# Shaping a nanobody against a phage tail terminator-like protein

The target is a phage tail terminator-like protein from Bradyrhizobium.

Target sequence: MPSKAVSDAFEARLQTWPNLTACPLVEINEVSPVQKPPYLEIEWPAAVEDRMSTGKPAVFRERGGARFIITVATNAAGWKAQVIAWADELRDLFRAQAFGGVETDEVSPAVIDERNREGTKFHVPFAVAYRYDVLK

Starting nanobody, numbered sequentially along its chain: EVQLAESGGGLVEPGGSLRLSCAASGRISSIDLMGWGRQAPGKQRELVATIPDSGRPLYVDSVKGRFTISRDNAKNTVYLQMNSLKPEDTAVYYCNAYLTDPSGEETDSWGQGTQVTVSS

A model of the two together, with the target as the first chain:
Amino acid sequence: MPSKAVSDAFEARLQTWPNLTACPLVEINEVSPVQKPPYLEIEWPAAVEDRMSTGKPAVFRERGGARFIITVATNAAGWKAQVIAWADELRDLFRAQAFGGVETDEVSPAVIDERNREGTKFHVPFAVAYRYDVLK
Amino acid sequence: EVQLAESGGGLVEPGGSLRLSCAASGRISSIDLMGWGRQAPGKQRELVATIPDSGRPLYVDSVKGRFTISRDNAKNTVYLQMNSLKPEDTAVYYCNAYLTDPSGEETDSWGQGTQVTVSS
Repeated sequence: MPSKAVSDAFEARLQTWPNLTACPLVEINEVSPVQKPPYLEIEWPAAVEDRMSTGKPAVFRERGGARFIITVATNAAGWKAQVIAWADELRDLFRAQAFGGVETDEVSPAVIDERNREGTKFHVPFAVAYRYDVLK
Repeated sequence: EVQLAESGGGLVEPGGSLRLSCAASGRISSIDLMGWGRQAPGKQRELVATIPDSGRPLYVDSVKGRFTISRDNAKNTVYLQMNSLKPEDTAVYYCNAYLTDPSGEETDSWGQGTQVTVSS
């Protein structure tokens, strides 16, 4: 899990995405089998903390990744164009940004691959690398 | 090797202001953090302000609202604007940089220090 400050900051920035009502955020651990697409999930695969200075207080840096997964229904007309557009918008929203004390840089390309189909759902993942510094 | 060249220290009355500068040079590939620590007589050196290359500063509580750190990445230079100075700010102020050299090694470097004295 990331620091609460990090996850809160990502959610706050995500609120500025105009399509969040149409593609709502669902927490990965709270997704039920009956969740209807479209929806957005964020996974937090790993985070590490490094000391960045000597002395006390010192700078401690959390580094990690936020993995976004857009899920769409493949029976909706134009679903592929829609998910590509949403992925581009979200990647732009988080590429090389600073918000809530969090800094991001690289955003991976969105993966459009037939292996991401699950029945009538299609999953489009991409990742955002982040860092978060505190003085303690 | 890395050189951190500090300037701007001096004697000032309580309530006064000083601006410290520090330029980094030498074997540097990139500088992640630049900052300022201080050491009062008989005390350990403490980091008081730091700023990453992204420009989001961090401060200890005792200087928030009075000190402002900034940096010029093109010049590898960090500044500390110290306002509303108090006698307890009296210390040797050291420039700090966390950087990567051309071989990829990360190091934490400190300058030689500049004296700041706040006294009537």

All structures and mutation effects described here come from computational predictions, not measurements.

## CDR2 and the target's strands

Q: What would you expect with glutamine in place of Pro52 and tryptophan in place of Leu58, both in the binder's CDR2?

A: Much weaker binding is expected, so the starting design remains the running best. Binder Pro52 only grazes a charged patch, while Leu58 rests against target Asp133, Val134 and Leu135. The variant cannot be placed reliably on the target, and neither mutation can be blamed alone.

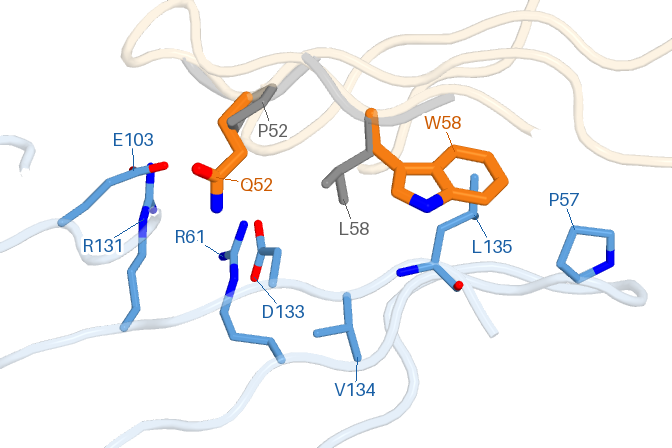
Glutamine in place of Pro52 and tryptophan in place of Leu58, overlaid on the earlier pose, with old side chains gray, new ones orange and target residues, including Asp133 and Leu135, blue. Each close-up shows one of several predicted models, with close polar atoms joined by dashes; a bond that most other predictions lack is treated as absent in the text.

Q: Is weaker binding predicted with valine in place of the binder's Thr50?

A: No, better binding is predicted, and this becomes the running best. Both residues touch target Val59, but valine swaps a hydroxyl for a methyl, which probably suits that nonpolar neighbor. The gain comes despite a lost hydrogen bond between binder Trp110 and target Thr54.

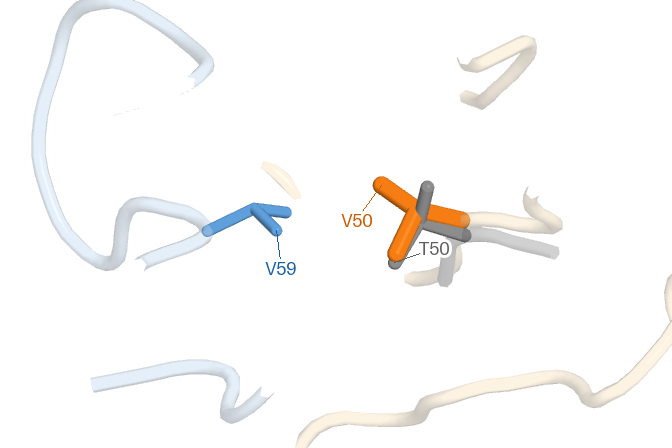
Valine in place of Thr50, beside target Val59.

## Acidic side chains in CDR3 and CDR1

Q: Is glutamate in place of Asp108, in the binder's CDR3, an improvement?

A: Yes, a predicted improvement, and it is carried forward. Glutamate keeps aspartate's packing and hydrogen bonds with target Thr54, and adds contact with target Ser53. Its extra methylene may provide a more comfortable reach.

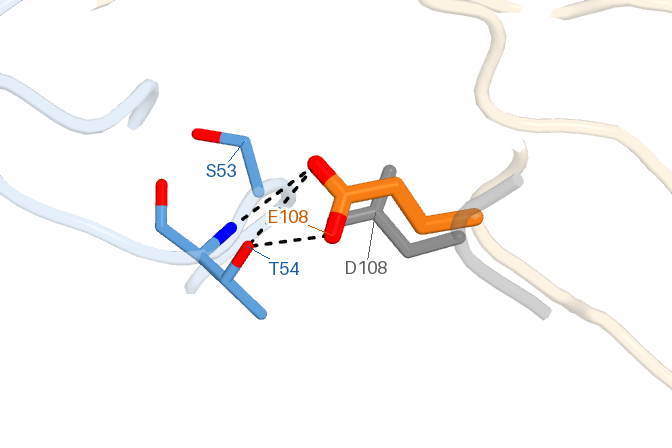
Glutamate in place of Asp108, with target Ser53 and Thr54.

Q: Would you keep or drop glycine in place of Asp32, in the binder's CDR1?

A: Drop it; predicted binding suffers. Aspartate forms a salt bridge with target Arg61, whereas glycine makes no lasting contact. Binder Asp53 switches from target Arg131 to Arg61, and framework packing against target Leu135 is lost. The two arginines seem to need both acids.

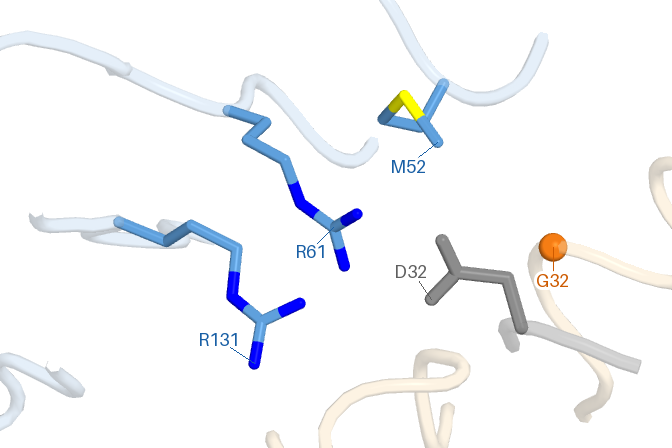
Glycine in place of Asp32, near target Met52, Arg61 and Arg131.

## Around target Leu135 and Met52

Q: What would you expect with methionine in place of Tyr59, in the binder's CDR2?

A: Roughly unchanged binding is expected, so tyrosine stays. Either residue merely brushes target Leu135, which probably leaves little to gain or lose.

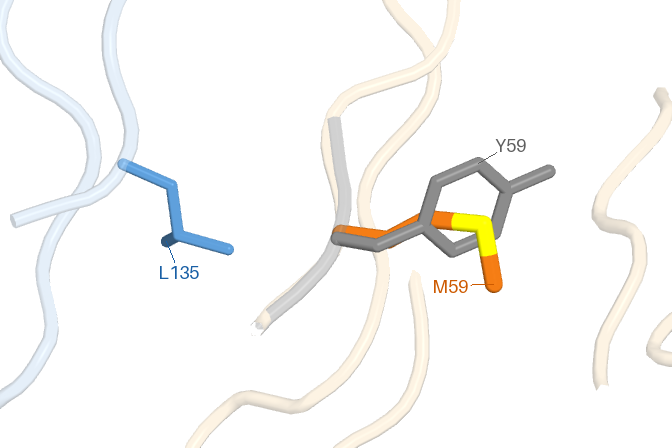
Methionine in place of Tyr59, near target Leu135.

Q: Is weaker binding predicted with lysine in place of the binder's Leu58 and arginine in place of its Tyr59?

A: Yes, far weaker binding is predicted, so neither is kept. Lys58 gains a hydrogen bond to the backbone of target Asp133 but gives up leucine's contact with target Val134. Arg59, like tyrosine, hardly reaches target Leu135. This design alone cannot divide the blame.

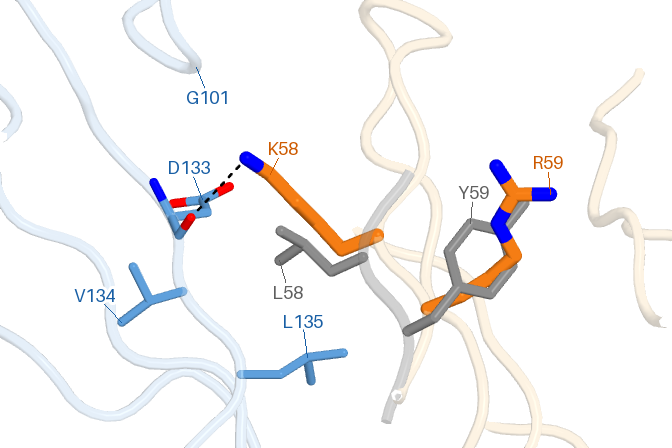
Lysine in place of Leu58 and arginine in place of Tyr59, with target Asp133, Val134 and Leu135.

Q: Does phenylalanine in place of the binder's Tyr59 improve on the running best?

A: No, it is predicted to be on par and is not adopted. Contact with target Leu135 remains marginal, so tyrosine's hydroxyl appears dispensable.

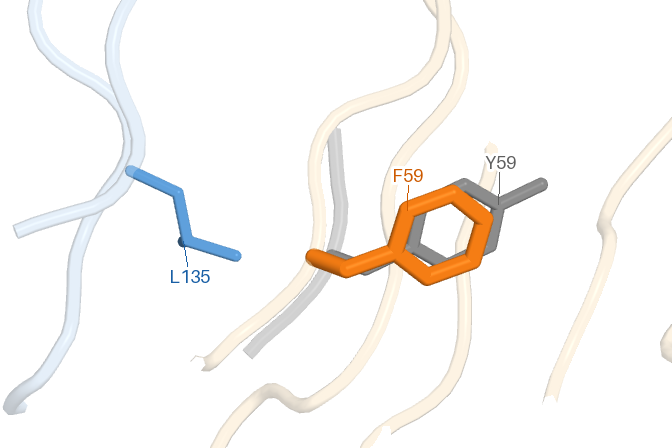
Phenylalanine in place of Tyr59, near target Leu135.

Q: Would you keep or drop phenylalanine in place of Tyr98, in the binder's CDR3?

A: Either way; modelled binding hardly shifts, and tyrosine stays. Both rings lie against target Met52, a contact that apparently needs no hydroxyl.

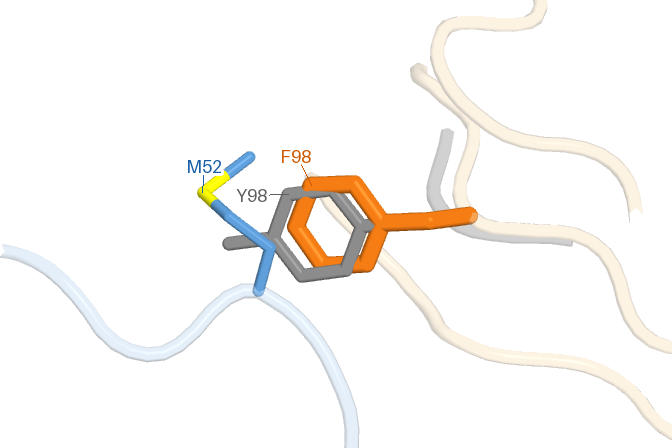
Phenylalanine in place of Tyr98, beside target Met52.

Q: What would you expect from lysine in place of the binder's Leu58 on its own?

A: Weaker binding is expected, so leucine stays. Lysine again bonds to the backbone of target Asp133, but loses leucine's packing against target Val134 and Leu135. A hydrogen bond seems a poor trade for that nonpolar contact. The setback is smaller than with the paired mutations, suggesting that Arg59 adds harm there, though its contacts do not show why.

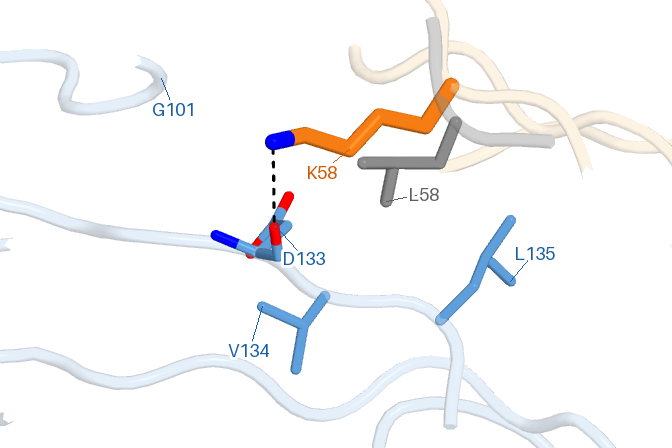
Lysine in place of Leu58, with target Asp133, Val134 and Leu135.

## The target's charged patch and its nonpolar neighbors

Q: Is weaker binding predicted with tryptophan in place of Leu33, in the binder's CDR1, and tyrosine in place of its Pro52?

A: Yes, weaker binding is predicted, and both are dropped. Trp33 still touches target Val59 but trades target Met52 for Ser53, while Tyr52 gains a hydrogen bond to target Asp133. Meanwhile, binder Asp53 loses its salt bridge to target Arg131, and binder Ser54 its hydrogen bond to target Glu103. The added bulk may displace these neighbors, though neither ring is tested alone.

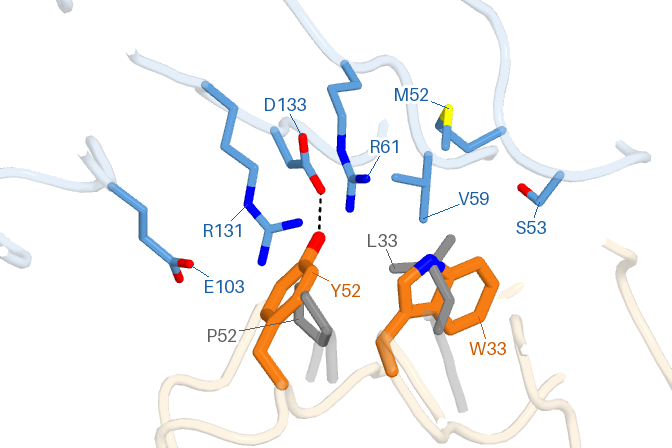
Tryptophan in place of Leu33 and tyrosine in place of Pro52, with target Met52, Ser53, Val59 and Asp133.

Q: Is lysine in place of Ser54, in the binder's CDR2, an improvement?

A: No, the prediction is about level, so serine stays. Serine hydrogen-bonds to target Glu103; lysine does so through its backbone and forms no salt bridge. A new backbone bond from binder Gly55 to that glutamate may offset the lost bridge between binder Asp53 and target Arg131.

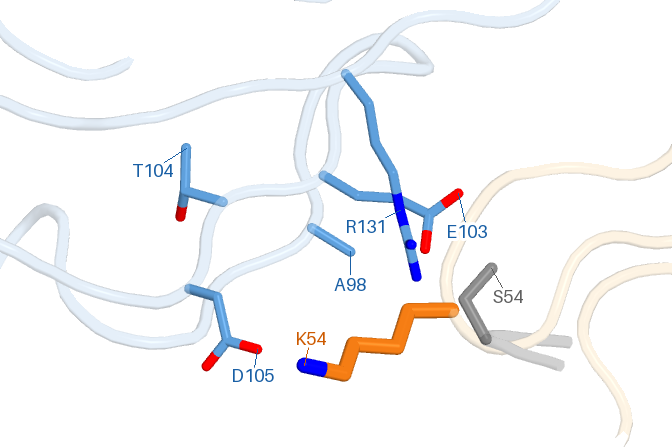
Lysine in place of Ser54, near target Glu103, Asp105 and Arg131.

Q: Would you keep or drop glutamate in place of Arg56, in the same binder loop?

A: Either way; computed binding is similar, and arginine stays. Both residues only skim target Gly101 and Glu103, perhaps explaining why reversing the charge matters so little. Binder Gly55 again bonds to target Glu103, without evident benefit.

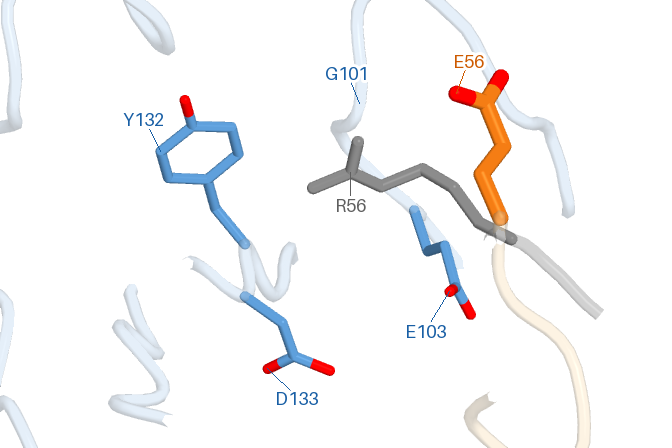
Glutamate in place of Arg56, near target Gly101 and Glu103.

Q: What would you expect with isoleucine in place of the binder's Leu33?

A: Stronger binding is expected; this becomes the running best. Both isomers nestle against target Met52 and Val59, so the contacts do not explain the gain. Branching nearer the backbone may simply fit this spot better.

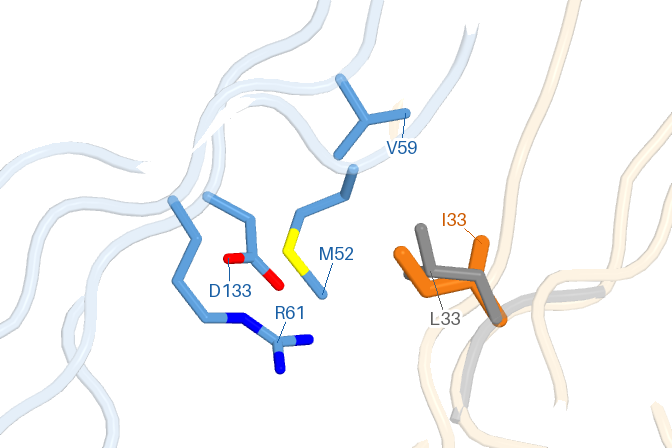
Isoleucine in place of Leu33, with target Met52 and Val59.

Q: Is weaker binding predicted with leucine in place of the binder's Pro52 and arginine in place of its Tyr98?

A: No, better binding is predicted, and both mutations are carried forward. Leu52 presses against target Asp133, which proline scarcely reaches. Arg98 preserves the packing against target Met52 and adds a hydrogen bond to its backbone. Binder Glu46 now meets target Pro57, and binder Arg56 takes over from Ser54 in packing against target Glu103. Either mutation, or both, could be responsible.

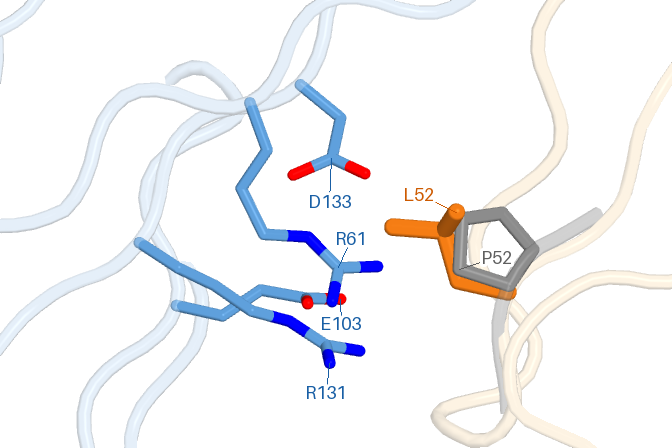
Leucine in place of Pro52, with target Arg61, Glu103, Arg131 and Asp133.

Q: Is tryptophan in place of the binder's Arg98 an improvement?

A: No, predicted binding is comparable, so arginine stays. Tryptophan forfeits the backbone hydrogen bond but lies against target Ser53 as well as Met52. Packing against that methionine, shared by every residue tried here, may be what counts.

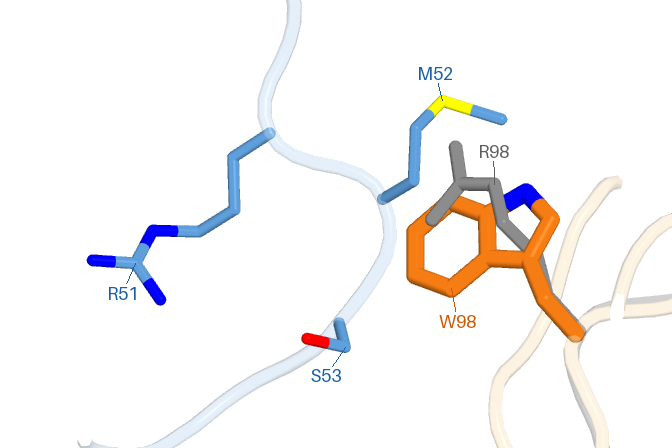
Tryptophan in place of Arg98, with target Arg51, Met52 and Ser53.

Q: Would you keep or drop threonine in place of the binder's Leu52?

A: Drop it; modelled binding weakens. Threonine still touches target Asp133, but binder Asp32 loses a salt bridge to target Arg131, and binder Glu46 and Arg56 lose their packing against target Pro57 and Glu103. Leucine's shape may seat the wider interface better.

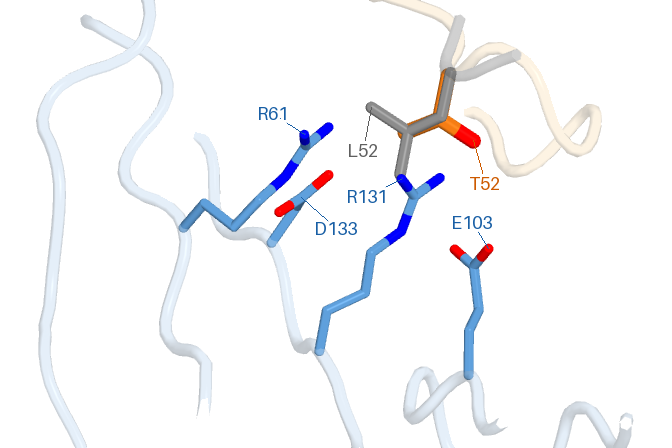
Threonine in place of Leu52, with target Glu103, Arg131 and Asp133.

Q: What would you expect with arginine in place of the binder's Leu52 and histidine in place of its Tyr59?

A: Weaker binding is expected, so neither is kept. Arg52 forms salt bridges with target Glu103 and Asp133 but sits close to the target's positive Arg61 and Arg131, and binder Asp32 and Asp53 both lose their bridges to the latter. His59 stays at the fringe of target Leu135. Repulsion is a plausible cause, although the mutations are not tested separately.

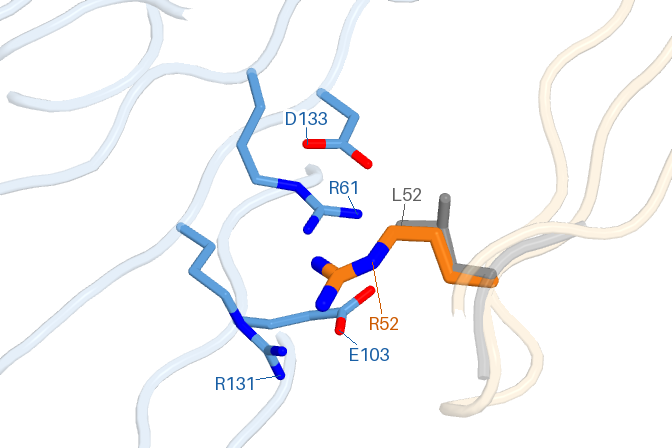
Arginine in place of Leu52, among target Arg61, Glu103, Arg131 and Asp133.

## The whole interface

The best design overall carries Ile33, Val50, Leu52, Arg98 and Glu108. It has a confidently modelled interface and is predicted to bind far better than the starting nanobody.

Final sequence: EVQLAESGGGLVEPGGSLRLSCAASGRISSIDIMGWGRQAPGKQRELVAVILDSGRPLYVDSVKGRFTISRDNAKNTVYLQMNSLKPEDTAVYYCNARLTDPSGEETESWGQGTQVTVSS

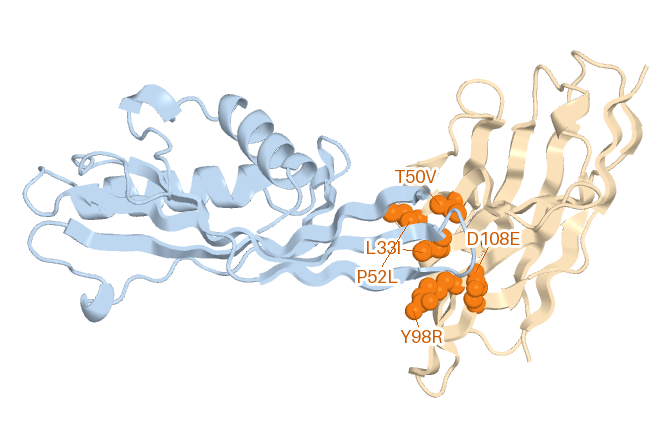
The final complex, with the target pale blue, the binder pale orange and side chains that differ from the start as orange spheres.

The predictions favor medium-sized aliphatic side chains on the binder: Ile33 against target Met52 and Val59, Val50 against that same valine, Leu52 against target Asp133, and Leu58 along target Asp133 to Leu135.

They also favor acids at binder positions 32 and 53, facing the target's Arg61 and Arg131 pair, and glutamate at 108, reaching target Ser53 and Thr54. Binder position 98 accepts a long or aromatic side chain against target Met52, while the single mutations tried at binder positions 54, 56 and 59 change little.

The predictions argue against removing the binder's acid at 32, or placing lysine at 58 or threonine at 52. Designs with large rings at 33, 52 or 58, glutamine at 52, or arginine at 52 or 59 also fare poorly, though that evidence comes only from paired mutations. Above all, the predictions discourage adding a polar bond at the expense of existing packing or salt bridges.